Editing a nanobody against a DUF2513 domain-containing protein

The target, a DUF2513 domain-containing protein: MKLNKDCVRDVLLYLEEHLGYDDRLDASSIKIEPYTYEEILYTISLLSEAGYIKTIPIRNLSAATSYFVVSILMPGHDLLDNIRDNTVWTKTKKTASKFTSVSLNILSSVASNVLSTMLLNPPTV

The starting nanobody, numbered sequentially along its chain: QVQLQESGGGTVQPGGSLKLSCSAAPESGTTIFAMGWFRQAPGQEREFVAGITWSSDAAYYADSVKGRFTISRDNAMNAVYLQMNSVKAEDTAVYYCAAATKGGSVRDEGEYKYWGQGTQVTVSS

Predicted structure:
């Protein structure tokens, strides 16, 4: 299963909105269109493995393993802050689309550059 | 908070075309997940027409308008458009623009917290 970068962004936004301090969220309860259940869980598992979020596995006798999401970690907040702006995201995807695929680290760096450029040279209003 | 402004409503002949626009003015730090169009004819419940997500640009349509209406968004702005082609008498309604700031279902009216005041579309000879 290929990592969907749009799903990464929407999952992080969802967690920021729904996950309070000292809280936990059953990942299987997360429903975000257009993503499938499997895409969302795959995204969460990779974000956890990469150190962007903290999860606790849920062991279920009658169902596949799922996760509690406990927190967004500092690298996850940094990634989200680079990509949360809709204009930055649009420009970042346009730049990244020149290649078949890019890693999350590269995507975050492109977004950081786009954001820095916009902050130093704000769009005309 | 998200302020919404619809425009482009009016009278159109059956089989004709009309384009609705909606601009959004979110407060700083507010990210739009999706925007949609709903409509309400006199004496009827408000119904979903079309919706679009911001991360993945995924478009959704009610069965009654699929193939005739096209939803799109401006890449640089928080704006959404509804191109209405091959309009029919049953398309006569007040059309509402709506915005969701939380991930979820694009078709579900309950997911949309912010609403415009509506614009009248009248299909008549």
């Amino acid at each position: 299963m290929k990592l969907n970068k749009d799903c990464v962004r929407d999952v992080l936004l969802y967690l920021e909105e729904h996950l309070g301090y000292d809280d936990r969220l059953d990942a299987s309860s997360i429903k975000i269109e257009p993503y499938t259940y499997e895409e969302i869980l795959y995204t969460i598992s990779l974000l956890s493995e990469a150190g962007y979020i903290k999860t606790i596995p849920i062991r279920n006798l009658s169902a596949a393993t799922s996760y509690f999401v406990v927190s967004i970690l500092m690298p996850g907040h940094d990634l989200l802050d680079n990509i949360r702006d809709n204009t930055v995201w649009t420009k970042t995807k346009k730049t990244a689309s020149k290649f078949t695929s890019v890693s999350l680290n590269i995507l975050s760096s492109v977004a950081s550059n786009v954001l820095s450029t916009m902050l130093l040279n704000p769009p005309t209003v | 908070q998200v302020q919404l402004q619809e425009s482009g409503g009016g009278t159109v002949q059956p089989g004709g075309s009309l384009k609705l626009s909606c601009s959004a003015a979110p407060e700083s730090g507010t990210t739009i997940f999706a925007m949609g169009w709903f409509r309400q004819a006199p004496g009827q419940e408000r119904e979903f027409v079309a919706g679009i997500t911001w991360s993945s640009d995924a478009a959704y349509y009610a069965d009654s308008v699929k193939g005739r209406f096209t939803i799109s968004r401006d890449n640089a702005m928080n704006a959404v458009y509804l191109q209405m082609n091959s309009v029919k008498a049953e398309d006569t309604a007040v059309y509402y623009c709506a915005a969701a700031t939380k991930g979820g279902s694009v078709r579900d009216e309950g997911e949309y917290k912010y609403w415009g005041q509506g614009t009248q579309v009248t299909v008549s000879s």

All structures here are modeled, and every effect on binding is an estimate that no experiment has tested.

1. Does F33Y, in the binder's CDR1 loop, retain less affinity than the starting design? Result: Yes, it is predicted to retain less, so the starting design remains the current lead. Phe33 rests against target Asp10 and Ile32, whereas the tyrosine candidate cannot be placed reliably on the target. Tyrosine adds only a hydroxyl, which suggests that this spot has little tolerance for extra length or polarity.

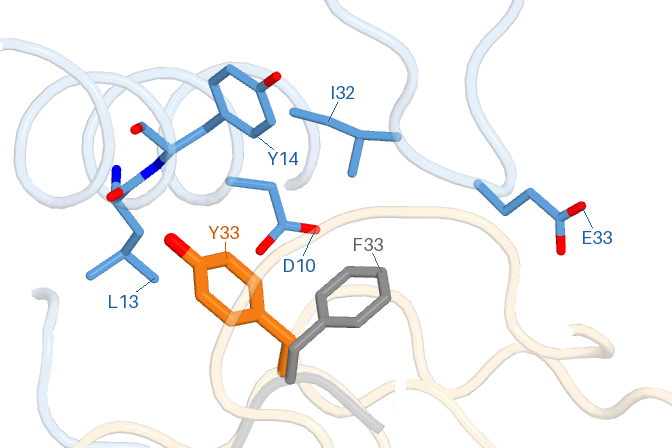
F33Y, with the old side chain in gray, the new one in orange, and target Asp10, Leu13, Tyr14, Ile32 and Glu33 in blue. The close-ups each come from a single predicted structure, whose polar contacts are dashed; only those that persist from model to model count as bonds in the text.

2. Is it fair to say that S55G, in CDR2, outperforms the current lead? Result: No, its predicted binding is far weaker. Ser55 hydrogen-bonds to target Arg9 and Asp10 and makes backbone hydrogen bonds to Trp89 and Lys93. With glycine, no convincing bound arrangement emerges. Removing the hydroxyl and loosening the backbone probably disrupts this polar anchor.

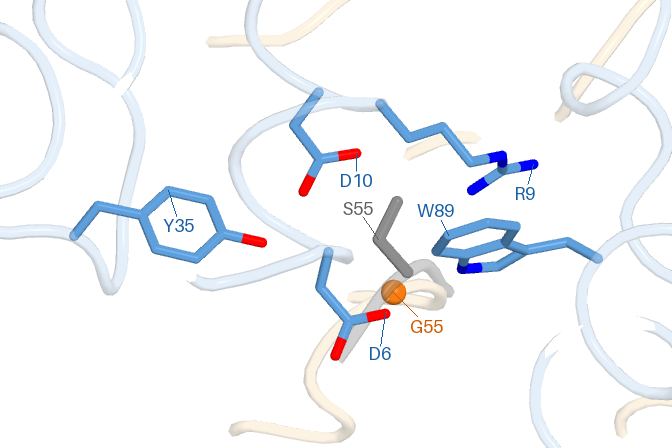
S55G, shown with target Asp6, Arg9, Asp10, Tyr35 and Trp89.

3. Does S56Y, next along CDR2, undermine what the current lead does well? Result: Yes, it severely undermines modeled binding. The small Ser56 sits against target Asp6, and with tyrosine the nanobody's placement becomes uncertain. A large aromatic ring may simply not fit here.

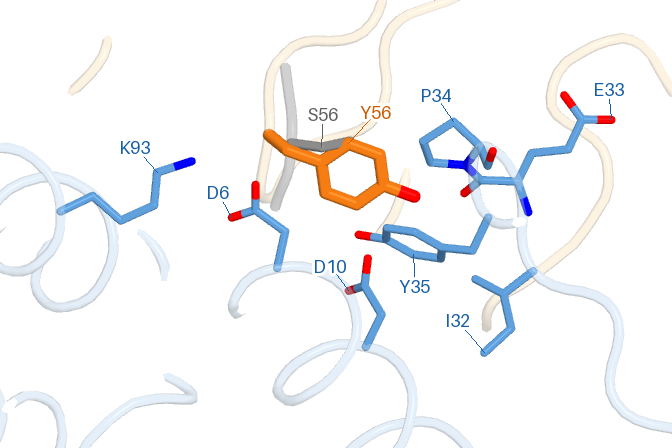
S56Y laid onto the earlier design's pose, with target residues including Asp6, Pro34 and Tyr35.

4. Does V106I, in CDR3, hold less affinity than the current lead? Result: No, it is predicted to hold about the same, and valine stays. Val106 only grazes target Glu33, while isoleucine, one carbon larger, makes fuller contact. Extra hydrocarbon against this charged residue appears to bring little benefit.

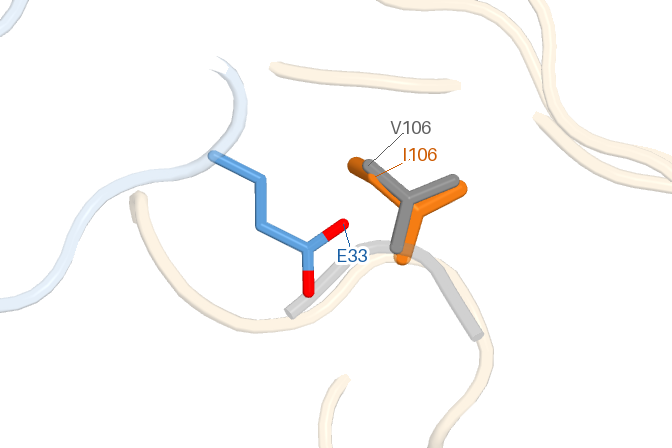
V106I beside target Glu33.

5. Can we say that S56H, in CDR2, binds better than the current lead? Result: No, it is expected to underperform by a wide margin. Serine's contact with target Asp6 gives way to a complex with no dependable geometry. Histidine and tyrosine differ chemically but both carry rings, so bulk is the likely shared problem.

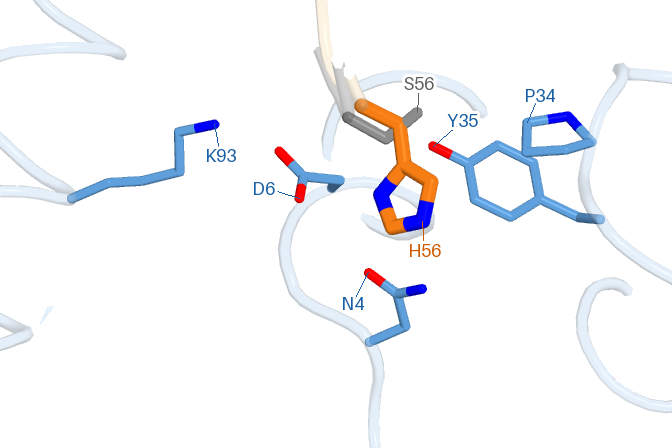
S56H, shown with target Asn4, Asp6, Pro34, Tyr35 and Lys93.

6. Does K102V, in CDR3, weaken the current lead's hold on the target? Result: No, it is predicted to strengthen it, and the edit is carried forward. Lys102 lies against target Glu17 and His18 and forms a salt bridge with Glu17. Valine gives up the bridge, still touches both residues and adds Tyr14. A compact nonpolar group may suit this helix face better than a flexible lysine, whose charge pairing must compete with water.

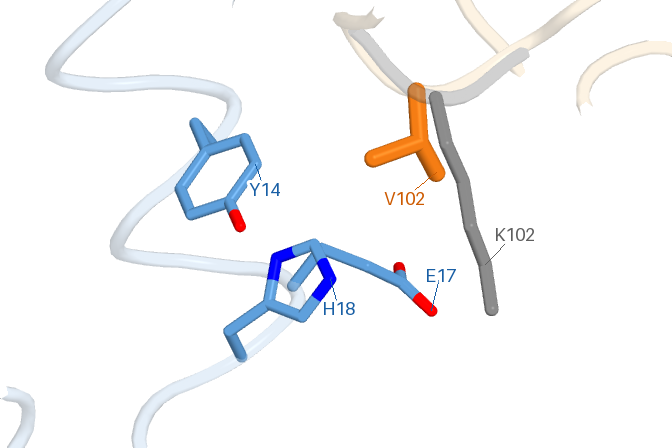
K102V beside target Tyr14, Glu17 and His18.

7. Does the CDR3 candidate G104V retain less affinity than the current lead? Result: Yes, far less by prediction. Gly104 forms a backbone-to-backbone hydrogen bond with target Glu33, and valine keeps it, so the contacts do not explain the loss. One possibility is that the loop needs a backbone shape that is easy for glycine and strained for a branched residue.

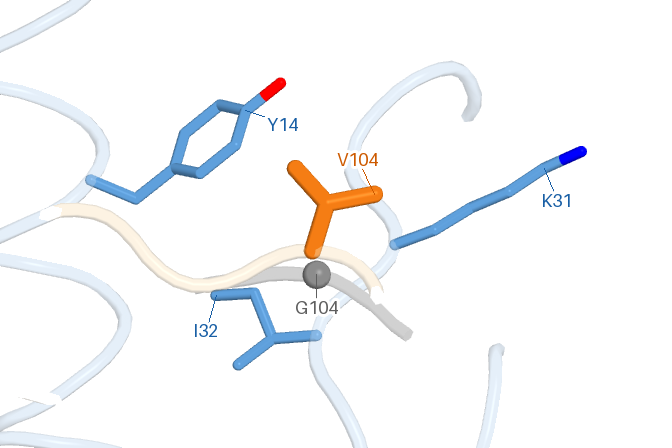
G104V, shown with target Tyr14, Lys31 and Ile32.

8. Is it true that V102R, which returns a positive charge to this CDR3 position, outperforms the current lead? Result: No, its computed binding falls far short. Arginine touches target Glu17 and His18 but loses Tyr14 and forms no salt bridge. Elsewhere, binder Ser55 loses its backbone hydrogen bond to target Trp89. As with lysine, a long charged chain seems to suit this site less well than valine.

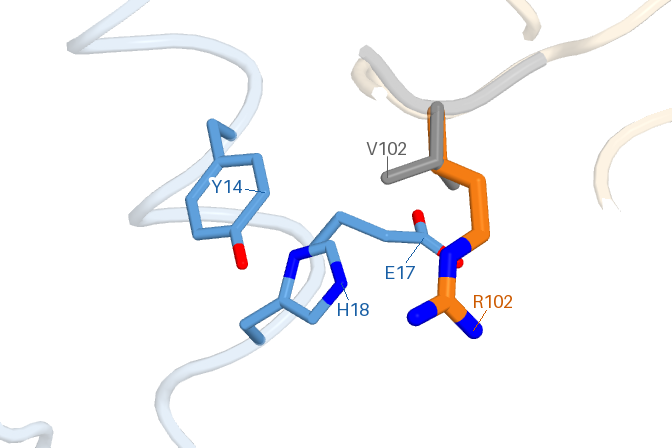
V102R beside target Tyr14, Glu17 and His18.

9. Does S55N, in CDR2, undercut the current lead? Result: Yes, predicted binding is weaker. Asparagine keeps serine's contact with target Asp6 and its hydrogen bonds to Arg9 and Asp10, but loses the backbone bonds to Trp89 and Lys93. Binder Ser56 also comes away from Asp6. Binder Val106 gains a backbone hydrogen bond to target Glu33, and binder Lys113 a salt bridge with Glu17, but these apparently cannot offset the disturbance in CDR2.

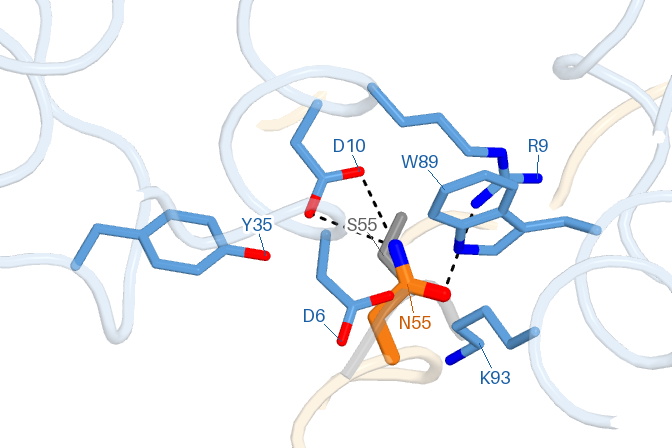
S55N, shown with target Asp6, Arg9, Asp10, Tyr35, Trp89 and Lys93.

10. Does S56A, in CDR2, leave less affinity than the current lead has? Result: No, the candidate is predicted to have more, and S56A joins K102V in the current lead. Serine touches only target Asp6, while alanine also meets Pro34 and Tyr35. Its methyl group plausibly suits those rings better than a hydroxyl does, without the bulk of tyrosine or histidine.

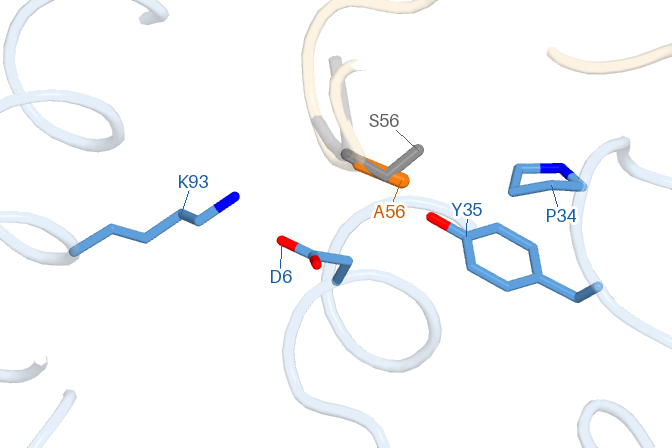
S56A beside target Asp6, Pro34, Tyr35 and Lys93.

11. Would you say that S55K, in CDR2, outperforms the current lead? Result: No, it is modeled as a much weaker binder. Serine's network with target Arg9, Asp10, Trp89 and Lys93 is replaced by no trustworthy arrangement. Although the target's Asp6 and Asp10 could attract lysine, it is probably too long, and Arg9 and Lys93 may repel it.

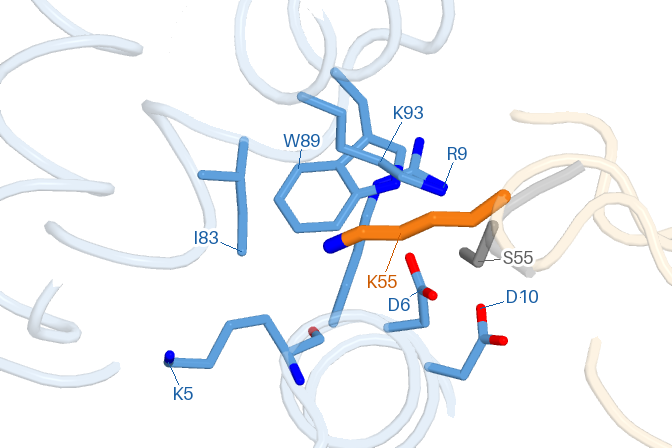
S55K laid onto the earlier design's pose, with target residues including Asp6, Arg9, Asp10 and Lys93.

12. Does T53D, also in CDR2, undermine what the current lead achieves? Result: Yes, predicted binding drops sharply. Thr53 only brushes target Glu33 and Pro34, yet the aspartate candidate cannot be positioned with confidence. A likely cause is the new negative charge near the target's acidic Glu33 and Asp10. Even a position with little contact can restrict the chemistry allowed there.

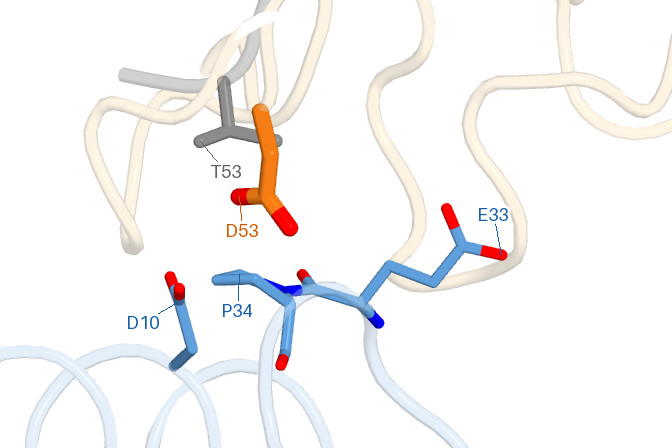
T53D laid onto the earlier design's pose, with target Asp10, Glu33 and Pro34.

13. Does the CDR2 candidate S55T keep less affinity than the current lead? Result: Yes, it is expected to keep less. Threonine preserves the hydrogen bonds to target Arg9, Asp10 and Lys93, and extends its packing from Asp6 to Arg9, Asp10 and Trp89. However, the backbone bond to Trp89 disappears, and binder Tyr60 loses contact with target Pro34. The added methyl may nudge the loop out of place.

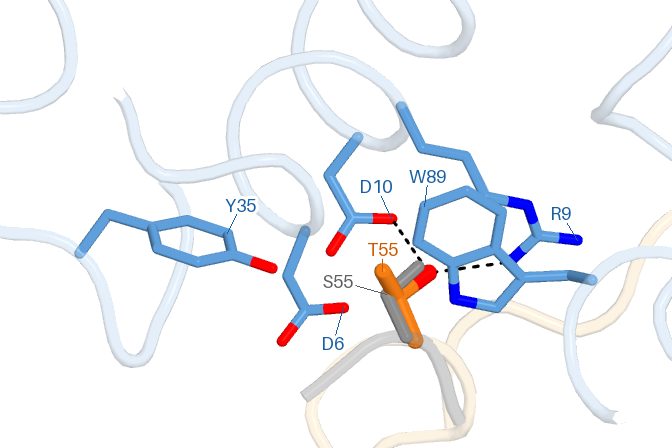
S55T, shown with target Asp6, Arg9, Asp10, Tyr35 and Trp89.

14. Is it accurate to say that W54F, in CDR2, outperforms the current lead? Result: Yes, it is predicted to bind better, and it is kept alongside S56A and K102V. Both rings lie against target Asn86, so the contacts leave the gain unexplained. The smaller phenyl ring may be easier to accommodate.

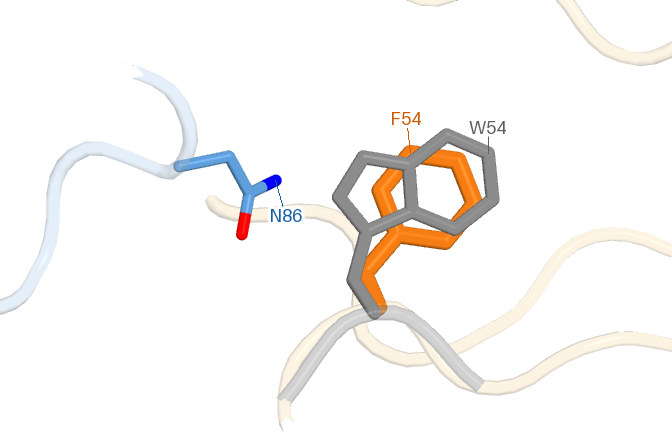
W54F beside target Asn86.

15. Does F33Q, in CDR1, erode the current lead's binding? Result: Yes, the predicted affinity is lower. Glutamine touches target Leu13 in place of phenylalanine's partners, Asp10 and Ile32, and binder Thr31 loses its hydrogen bond to the backbone of target Arg84. Taken with F33Y, this suggests a preference for a wholly nonpolar ring.

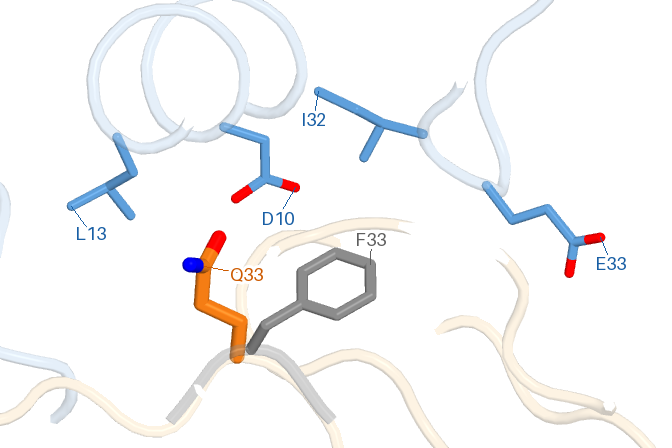
F33Q, shown with target Asp10, Leu13, Ile32 and Glu33.

16. Does V106H, in CDR3, retain less affinity than the current lead? Result: Yes, it is computed to retain far less. In the current lead, Val106 makes a backbone hydrogen bond to target Glu33, whereas histidine makes no consistent contact with the target. Binder Ser105 also loses its hydrogen bond to Glu33, and binder Thr31 its bond to target Arg84, although binder Thr53 now rests against Glu33. The polar ring may unsettle the loop in a way that valine and isoleucine do not.

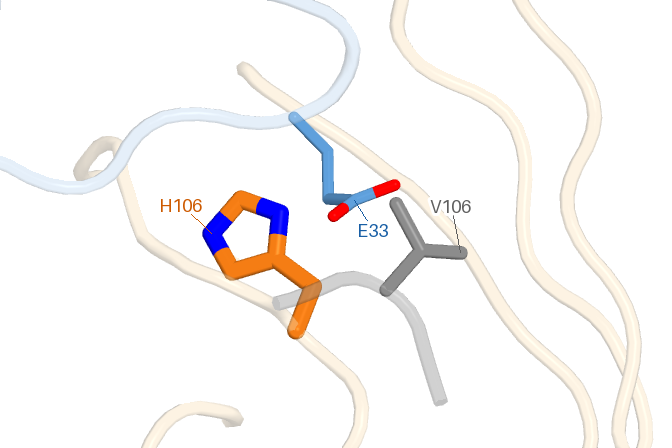
V106H beside target Glu33.

The best design carries W54F, S56A and K102V, has a confidently modeled interface, and is predicted to bind far better than the starting nanobody.

Its sequence: QVQLQESGGGTVQPGGSLKLSCSAAPESGTTIFAMGWFRQAPGQEREFVAGITFSADAAYYADSVKGRFTISRDNAMNAVYLQMNSVKAEDTAVYYCAAATVGGSVRDEGEYKYWGQGTQVTVSS

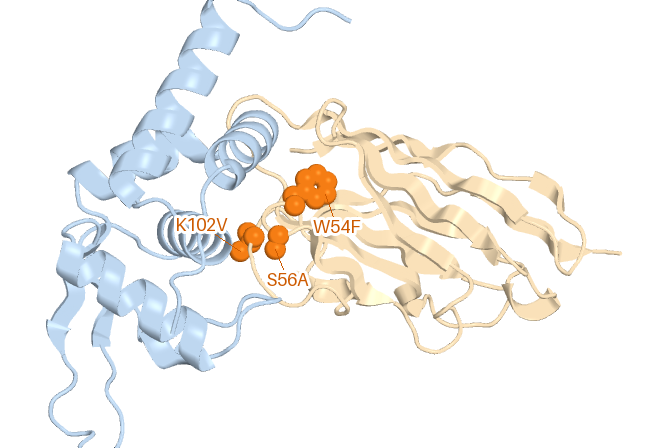
The whole final complex, with the target in pale blue, the binder in pale orange, and the W54F, S56A and K102V side chains as orange spheres.

What, then, does this target want from a binder? In CDR2, the predictions favor serine at 55, bonded to target Arg9, Asp10, Trp89 and Lys93, over glycine, asparagine, threonine or lysine. They favor flanking it with phenylalanine at 54, against target Asn86, and a small nonpolar alanine at 56, against Asp6 and Pro34. In CDR1, they favor phenylalanine at 33, against target Asp10 and Ile32.

In CDR3, the predictions favor a compact nonpolar side chain at 102, although only its contact with target Glu17 persists in the final model. Binder Gly104, Ser105 and Val106 hold target Glu33 through hydrogen bonds, with glycine preferred at 104 and isoleucine tolerated at 106. Binder Thr31 and Ile32 bond to target Arg84 and Asn86 respectively, and binder Ala58 and Tyr60 lie against target Pro34, but alternatives at these binder positions and at 105 are untested.

The predictions argue against a polar group at 33, a negative charge at 53, rings at 56, long positive side chains at 102, valine at 104 and histidine at 106. Every favored edit makes a side chain smaller and less polar while leaving the hydrogen-bonding anchors in place.